Engineer: The target is DNA-deoxyinosine glycosylase from Pseudomonadota.

Target sequence: MGLGERLGGGPGAVSDELKRSFPPVAGPDTRVLVLGSLPGERSLAERRYYAHPQNQFWRLMSPVAGQDLVPLPYEARLAALRVAGIGLWDVVAQARRTGSSDAAIRDLAANDLASLVATLPQLRAIGFNGGTALRHGMAQLGAAANGYAIVPLPSSSPLHTVGVAAKQAAWLALANYL

Starting minibinder: MPVLTSYKITGGDGSKIELRYRFDDIEEVKPHLAAIKAFAAEVPSKVKVDVKLENGEYNVTVDIDFDADEPN

Predicted starting complex, target first:
């Protein structure tokens, strides 16, 4: 019985910070799905995938999408990904986290990745942005992961101090599936 | 196209992952494995790759151990 949800014991008991990932960006033409773990604090605050200015995602994805995504407004970035056949989601639907550390994540609820994948008739590959996404995503997908190219990706996070050039070859491998 | 044929997650908190792939074309193996190698450089981990040719197909096993000691 999960009765530990009540904290403080007084009126208006203090709750932990609950954080929710965004809806998937995907459609019938999606060939490659890129999955992160849980949005970082800047992304949550702006309600935009990979919003932190130092996150390398948009630079790493530009060669994959076949155009420079960095100067585009956010909605144009999403449109360019869709046109290229690239979808986005995160493996964690919601979790409690104080701050931005993956190590501080508690009470994790996973997104239903298998249901999304079942709606994508053109899907060929699933890229996992970082180790946390890989571990939780594979656990959630189960047998539904079979039949796809599973591509572990070095994290686009600025905390992964290796520069874009070192990561680019791995991210560009996604283009083989478009 | 390389496709996942099975996987296994073991160890505490999913610290060990085994991925098994089937490839029909060895030239498709190279970029896929390069991506895995680049991924492994991100975290303290050991990556082991085994390639077997059987019945005209390349069967590739990738083992990722996030808790492994760096030297053997």
């Amino acid at each position: 019985m999960g009765l530990g949800e009540r904290l403080g014991g007084g009126p208006g008991a203090v709750s932990d910070e609950l954080k929710r990932s965004f809806p998937p960006v995907a459609g019938p033409d999606t060939r490659v799905l890129v999955l992160g773990s849980l949005p970082g604090e800047r992304s949550l605050a702006e309600r935009r995938y990979y919003a932190h200015p130092q996150n390398q995602f948009w630079r790493l994805m530009s060669p994959v999408a076949g155009q420079d995504l960095v100067p585009l407004p956010y909605e144009a970035r999403l449109a360019a990904l869709r046109v290229a056949g690239i979808g986005l989601w995160d493996v964690v639907a919601q979790a409690r986290r104080t701050g931005s550390s993956d190590a501080a994540i508690r009470d994790l609820a996973a997104n239903d990745l298998a249901s999304l994948v079942a709606t994508l008739p053109q899907l060929r590959a699933i890229g996992f942005n970082g180790g946390t996404a890989l571990r939780h995503g594979m656990a959630q997908l189960g047998a539904a992961a079979n039949g796809y190219a599973i591509v572990p990706l070095p994290s686009s996070s600025p905390l992964h101090t290796v520069g874009v050039a070192a990561k680019q070859a791995a991210w560009l491998a996604l283009a083989n599936y478009l | 196209m390389p496709v996942l044929t099975s996987y296994k997650i073991t160890g505490g908190d999913g610290s060990k992952i085994e991925l098994r792939y089937r490839f029909d074309d060895i030239e498709e193996v190279k970029p896929h494995l390069a991506a895995i190698k680049a991924f492994a450089a991100e975290v303290p981990s050991k990556v082991k790759v085994d390639v077997k040719l059987e019945n005209g197909e390349y069967n590739v096993t990738v083992d990722i151990d996030f808790d492994a000691d760096e030297p053997n």

All structures and binding effects here are computed predictions, not experimental measurements.

What happens with binder Ala35 to Phe?

Analyst: Predicted binding is much weaker. Ala35, in the binder's first helix, rests against target Ala170, and with Phe the model finds no reliable binding arrangement. The ring probably needs more room than this spot offers.

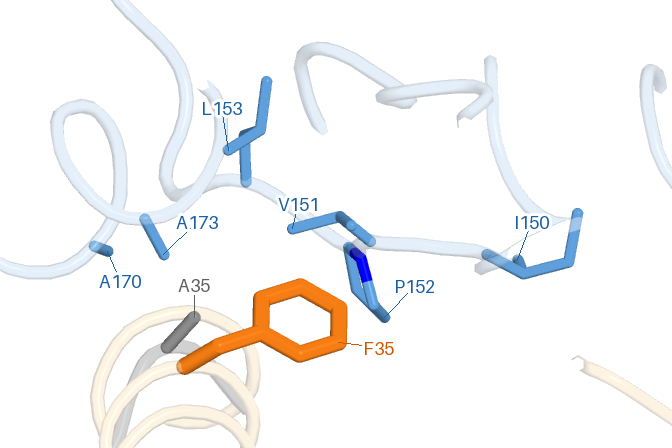
Ala35 to Phe, with the old side chain gray, the new one orange, and target residues including Pro152, Ala170 and Ala173 blue. Throughout, dashed lines are the polar contacts of just the one model drawn; the text follows the consensus of the predictions, so the two can differ.

Engineer: What about Phe39 to Ile, in the same helix?

Analyst: That is a large predicted loss. Phe39 covers target Gly130, Gly131, Leu134, Pro152 and Leu153, whereas the Ile candidate cannot be placed with confidence. Glycines leave backbone exposed, which a broad, flat ring likely covers better than a smaller, branched side chain.

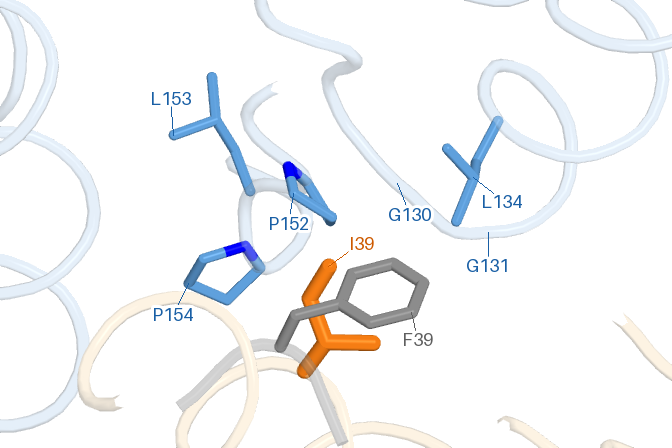
Phe39 to Ile beside target Gly130, Gly131, Leu134 and Pro152.

Engineer: And Tyr7 to Glu, in the binder's first strand?

Analyst: This candidate is more likely to bind, by the model, and becomes the current lead. Tyr7 touches target Met138 and Gly142 and hydrogen-bonds to their backbone. Glu still touches both, but also reaches target Ala143 and bonds to its backbone instead. Elsewhere, the backbone of binder Gly12 gains a hydrogen bond to target Arg135. A flexible polar side chain may fit this edge more comfortably.

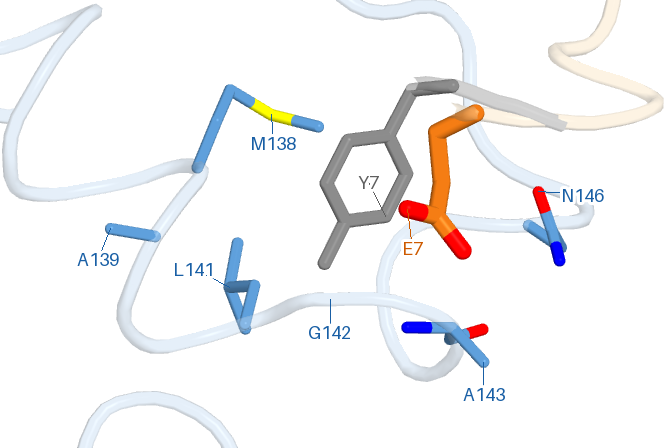
Tyr7 to Glu near target Met138, Gly142 and Ala143.

Engineer: How does Ile17 to Glu fare?

Analyst: Predicted binding weakens sharply. In the current lead, this second-strand residue lies against target Leu134 and Met138; with Glu, no convincing complex emerges. Burying a charge against those oily side chains is probably too costly.

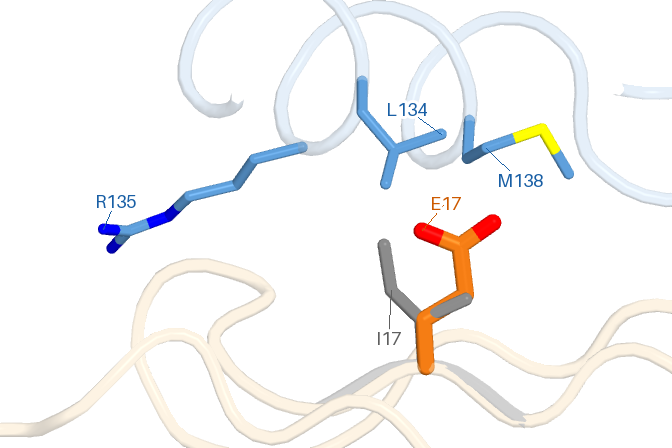
Ile17 to Glu with target Leu134, Arg135 and Met138.

Engineer: Suppose Thr10 to Val comes together with Glu42 to Gln.

Analyst: The pair gives a predicted gain, and both carry forward. Neither Thr nor Val at first-strand position 10 holds a steady target contact here. In the helix, Glu42 meets target Pro154, His160 and Val162; Gln trades Val162 for Ser155 and hydrogen-bonds to its backbone. Binder Asp13 also gains a salt bridge to target Arg135, and binder Leu19 settles against target Ile150 and Pro152, while the binder's N-terminus loses some contacts. Gln can donate a hydrogen bond, which may help, but neither substitution can be credited alone.

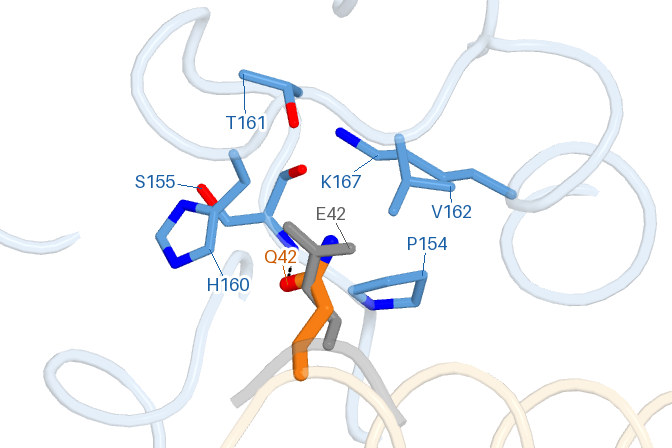
Glu42 to Gln near target Pro154, Ser155 and His160.

Engineer: What does Glu7 to Arg do?

Analyst: It makes the design less likely to bind, by the model. Glu7 now contacts target Met138 and Ala145, while Arg leaves Met138 for Asn146. Binder Pro31 also separates from target Ala173. Either the added length or the reversed charge could be responsible.

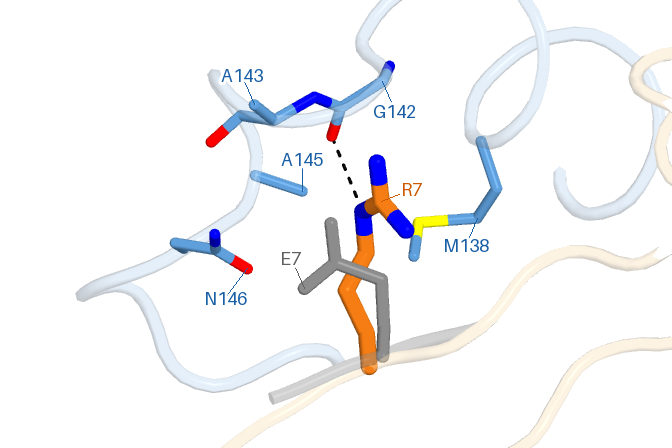
Glu7 to Arg alongside target Met138, Ala145 and Asn146.

Engineer: How about Ser6 to Thr with Asp13 to Tyr?

Analyst: Together they weaken predicted binding. On the first strand, Ser6 only grazes target Asn146, whereas Thr hydrogen-bonds to the backbone of target Tyr148 and Ile150 and leans on the latter. In the loop, however, Tyr gives up Asp13's salt bridge and backbone hydrogen bond to target Arg135, finding no lasting replacement. Binder Pro2 and Tyr21 lose contacts too. Losing the charge pair may outweigh the new bonds, though the effects are not separated.

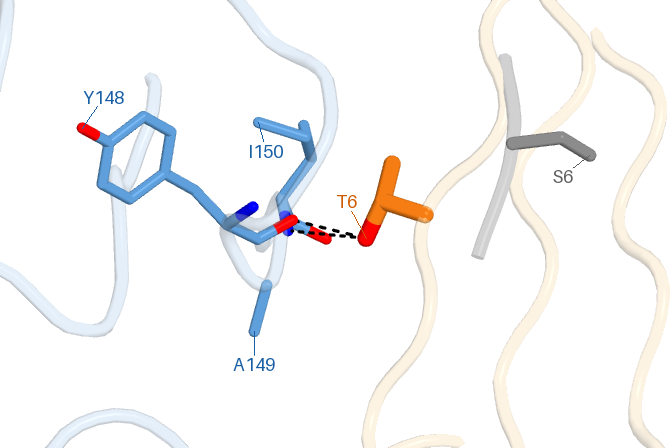
Ser6 to Thr beside target Tyr148, Ala149 and Ile150.

Engineer: And Pro2 to Leu plus Glu7 to Trp?

Analyst: The predicted loss is large. Pro2, in the binder's N-terminal loop, sits against target Tyr177, but Leu merely brushes target Ala149. Trp7 keeps target Met138 and exchanges Ala145 for Ala139 and Gly142, bonding to the glycine's backbone. The binder shifts, gaining contacts through Val3 and Leu4 but losing others through Ile9 and Leu19, along with the Asp13 salt bridge. Either substitution could drive that shift.

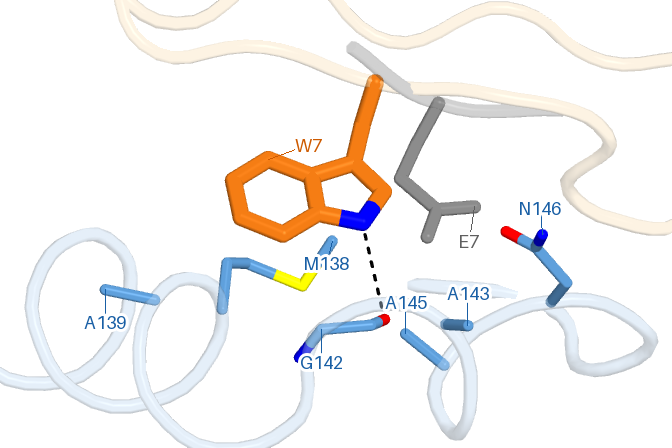
Glu7 to Trp near target Met138, Ala139 and Gly142.

Engineer: What follows from Leu19 to Asp and Phe39 to Lys?

Analyst: By the model, this candidate is far less likely to bind. Second-strand Leu19 contacts target Ile150 and Pro152, and Phe39 spans target Gly131, Leu134, Pro152 and Leu153. With both charged, the binder has no dependable placement, plausibly because this nonpolar patch cannot compensate charges for shedding water.

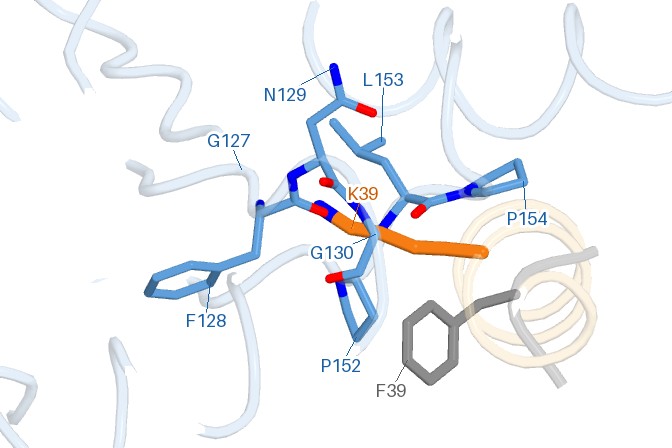
Phe39 to Lys with target Gly130, Pro152 and Leu153.

Engineer: What about Leu19 to Met by itself?

Analyst: Predicted binding is far weaker. Leu's fit against target Ile150 and Pro152 gives way to an uncertain complex. Met is also hydrophobic, so Leu's branched shape seems to matter.

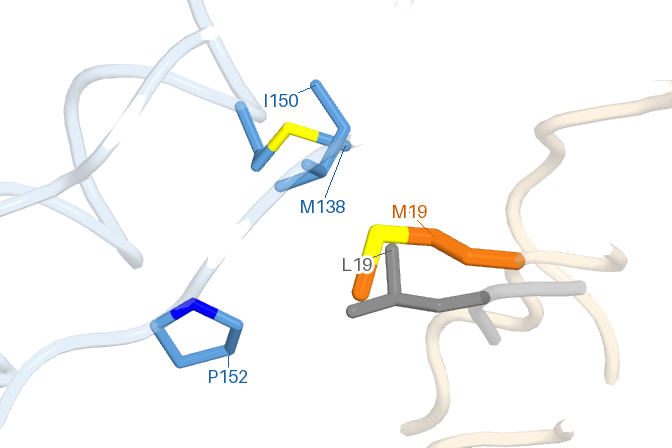
Leu19 to Met near target Met138, Ile150 and Pro152.

Engineer: And Ile9 to Phe combined with Ala35 to Lys?

Analyst: They bring a large predicted loss. First-strand Ile9 touches target Met138 and Ala139, and Ala35 faces target Ala170; after the change, the model cannot settle on a binding mode. Crowding at position 35 would agree with the earlier Phe result there, but Phe9 may contribute.

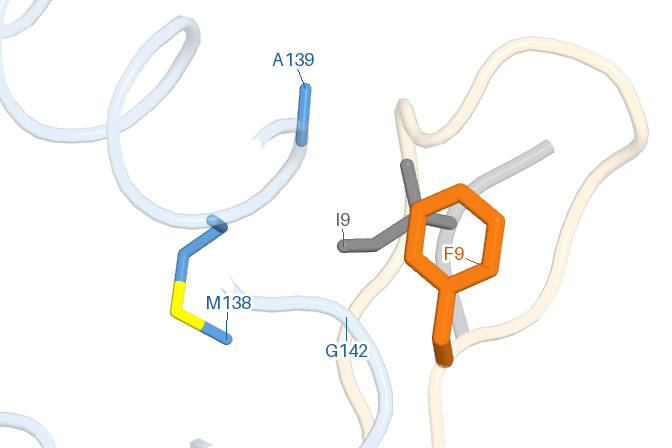
Ile9 to Phe beside target Met138, Ala139 and Gly142.

Engineer: How does Lys8 to Ala turn out?

Analyst: Predicted binding is stronger, making this the current lead. Lys8 has no stable partner on the target, whereas Ala8's backbone hydrogen-bonds to target Asn146. Along the same strand, Ser6 gains bonds to the backbone of target Gly147 and Tyr148, and Val10 takes over target Met138 from Glu7 and Ile9. Binder Tyr21 loses its packing against target Ile150. Removing the long, charged side chain may let the strand seat differently.

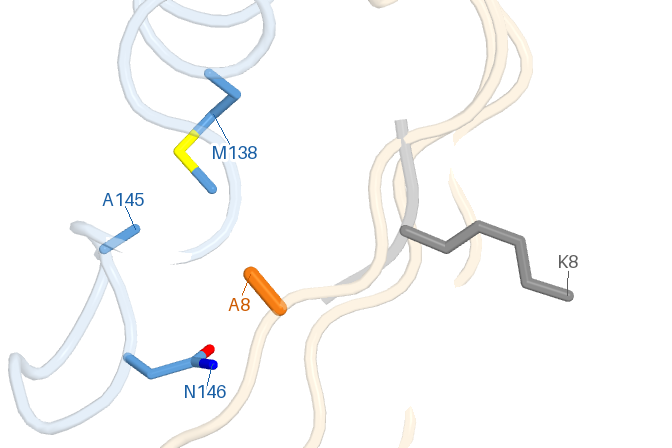
Lys8 to Ala with target Met138, Ala145 and Asn146.

Engineer: What is the effect of Asp13 to Glu?

Analyst: It is a large predicted loss. In this lead, loop residue Asp13 only skims target Arg135 and Ala139, and Glu likewise skims Arg135, so local contacts explain little. Farther away, binder Met1, Pro2 and Ser6 lose their links to target Arg124, Asn176 and Gly147, respectively.

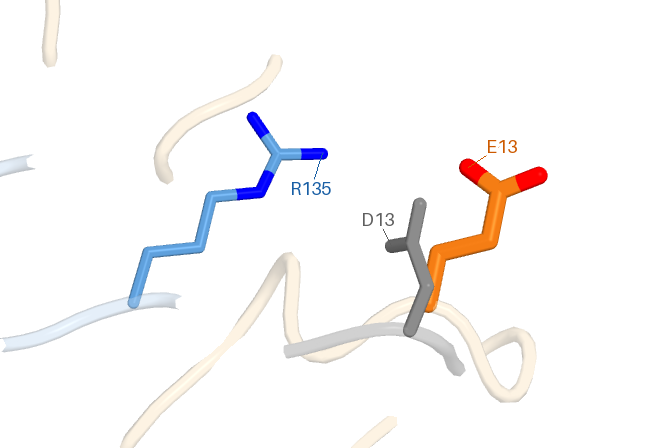
Asp13 to Glu beside target Arg135.

Engineer: And Gly11 to Thr with Gly12 to Pro, in that loop?

Analyst: The model rates this candidate more likely to bind, and both substitutions are kept. The glycines make no persistent target contact, and their replacements only brush target Ala139, but Asp13's backbone regains its hydrogen bond to target Arg135. The pair may stiffen the loop in a useful shape.

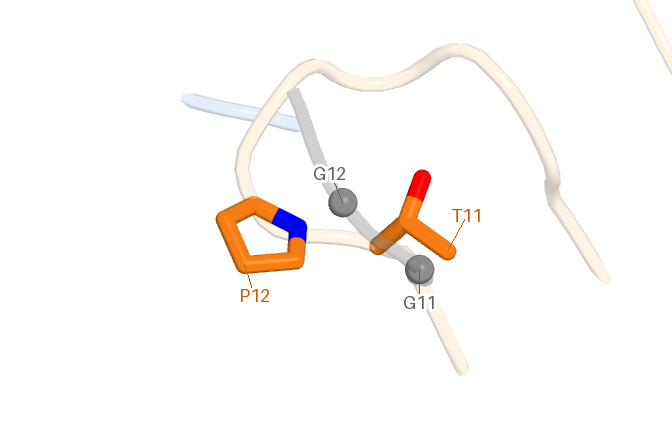
Gly11 to Thr and Gly12 to Pro, with no target residue close enough to be drawn.

Engineer: What happens with Ser6 to Ile?

Analyst: Predicted binding gets weaker. Ser6 pairs backbone to backbone with target Gly147 and hydrogen-bonds to the backbone of target Tyr148. Ile lies against both and Ala149 without those bonds, suggesting that nonpolar contact is a poor exchange here.

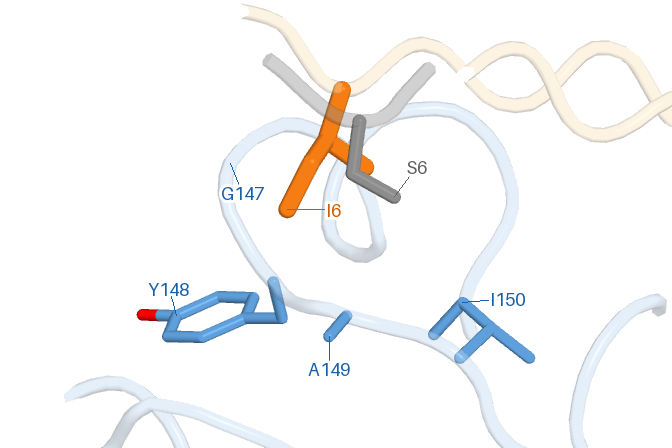
Ser6 to Ile near target Gly147, Tyr148 and Ala149.

Engineer: How about Glu7 to Val together with Val10 to Pro?

Analyst: That candidate is much less likely to bind, by the model. Local contacts do not show why: position 7 still grazes target Asn146, and position 10 still meets target Met138 and Gly142. Binder Met1, Pro2 and Pro31 lose contacts, however. Proline might distort the strand, but its effect cannot be separated from Val7's.

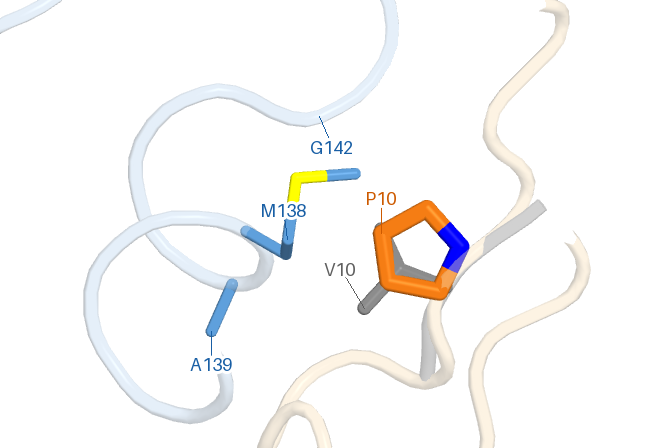
Val10 to Pro with target Met138, Ala139 and Gly142.

Engineer: Which design comes out best overall?

Analyst: The one combining Tyr7 to Glu, Lys8 to Ala, Thr10 to Val, Gly11 to Thr, Gly12 to Pro and Glu42 to Gln. Its predicted binding is far stronger than the starting design's, and its interface is modelled with confidence.

Final sequence: MPVLTSEAIVTPDGSKIELRYRFDDIEEVKPHLAAIKAFAAQVPSKVKVDVKLENGEYNVTVDIDFDADEPN

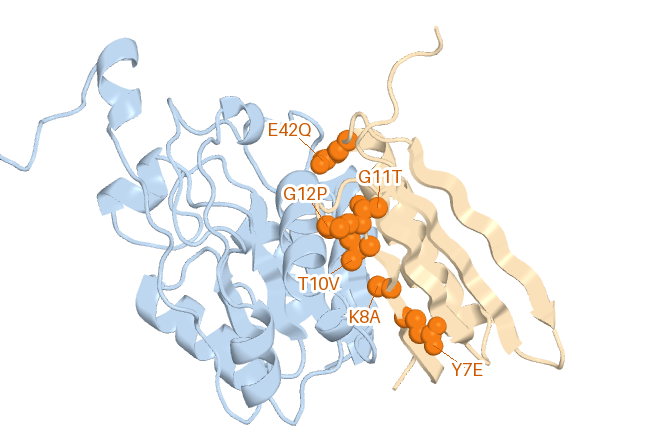
The whole final complex, with the target pale blue, the binder pale orange, and side chains that differ from the start as orange spheres.

Engineer: What does this target want from a binder?

Analyst: The predictions favor a closely fitted hydrophobic center. That means an aromatic ring at binder position 39 over target Gly130, Gly131, Leu134 and Pro152; Ile17 against target Leu134 and Met138; Leu19 against target Ile150 and Pro152; and a small residue at 35 facing target Ala170.

Around that center, they favor polar links: Ser6 to the target backbone at Gly147 and Tyr148, Ala8's backbone to target Asn146, Gln42 to the backbone of target Ser155, and Asp13 to target Arg135. Glu is preferred to Tyr or Arg at binder position 7, and a less flexible loop at 11 and 12 appears helpful.

They disfavor charges in the hydrophobic center, bulk at 35, and trading Ser6's hydrogen bonds for nonpolar contact. Even conservative substitutions call for care, since Leu19 to Met and Asp13 to Glu each bring a large predicted loss.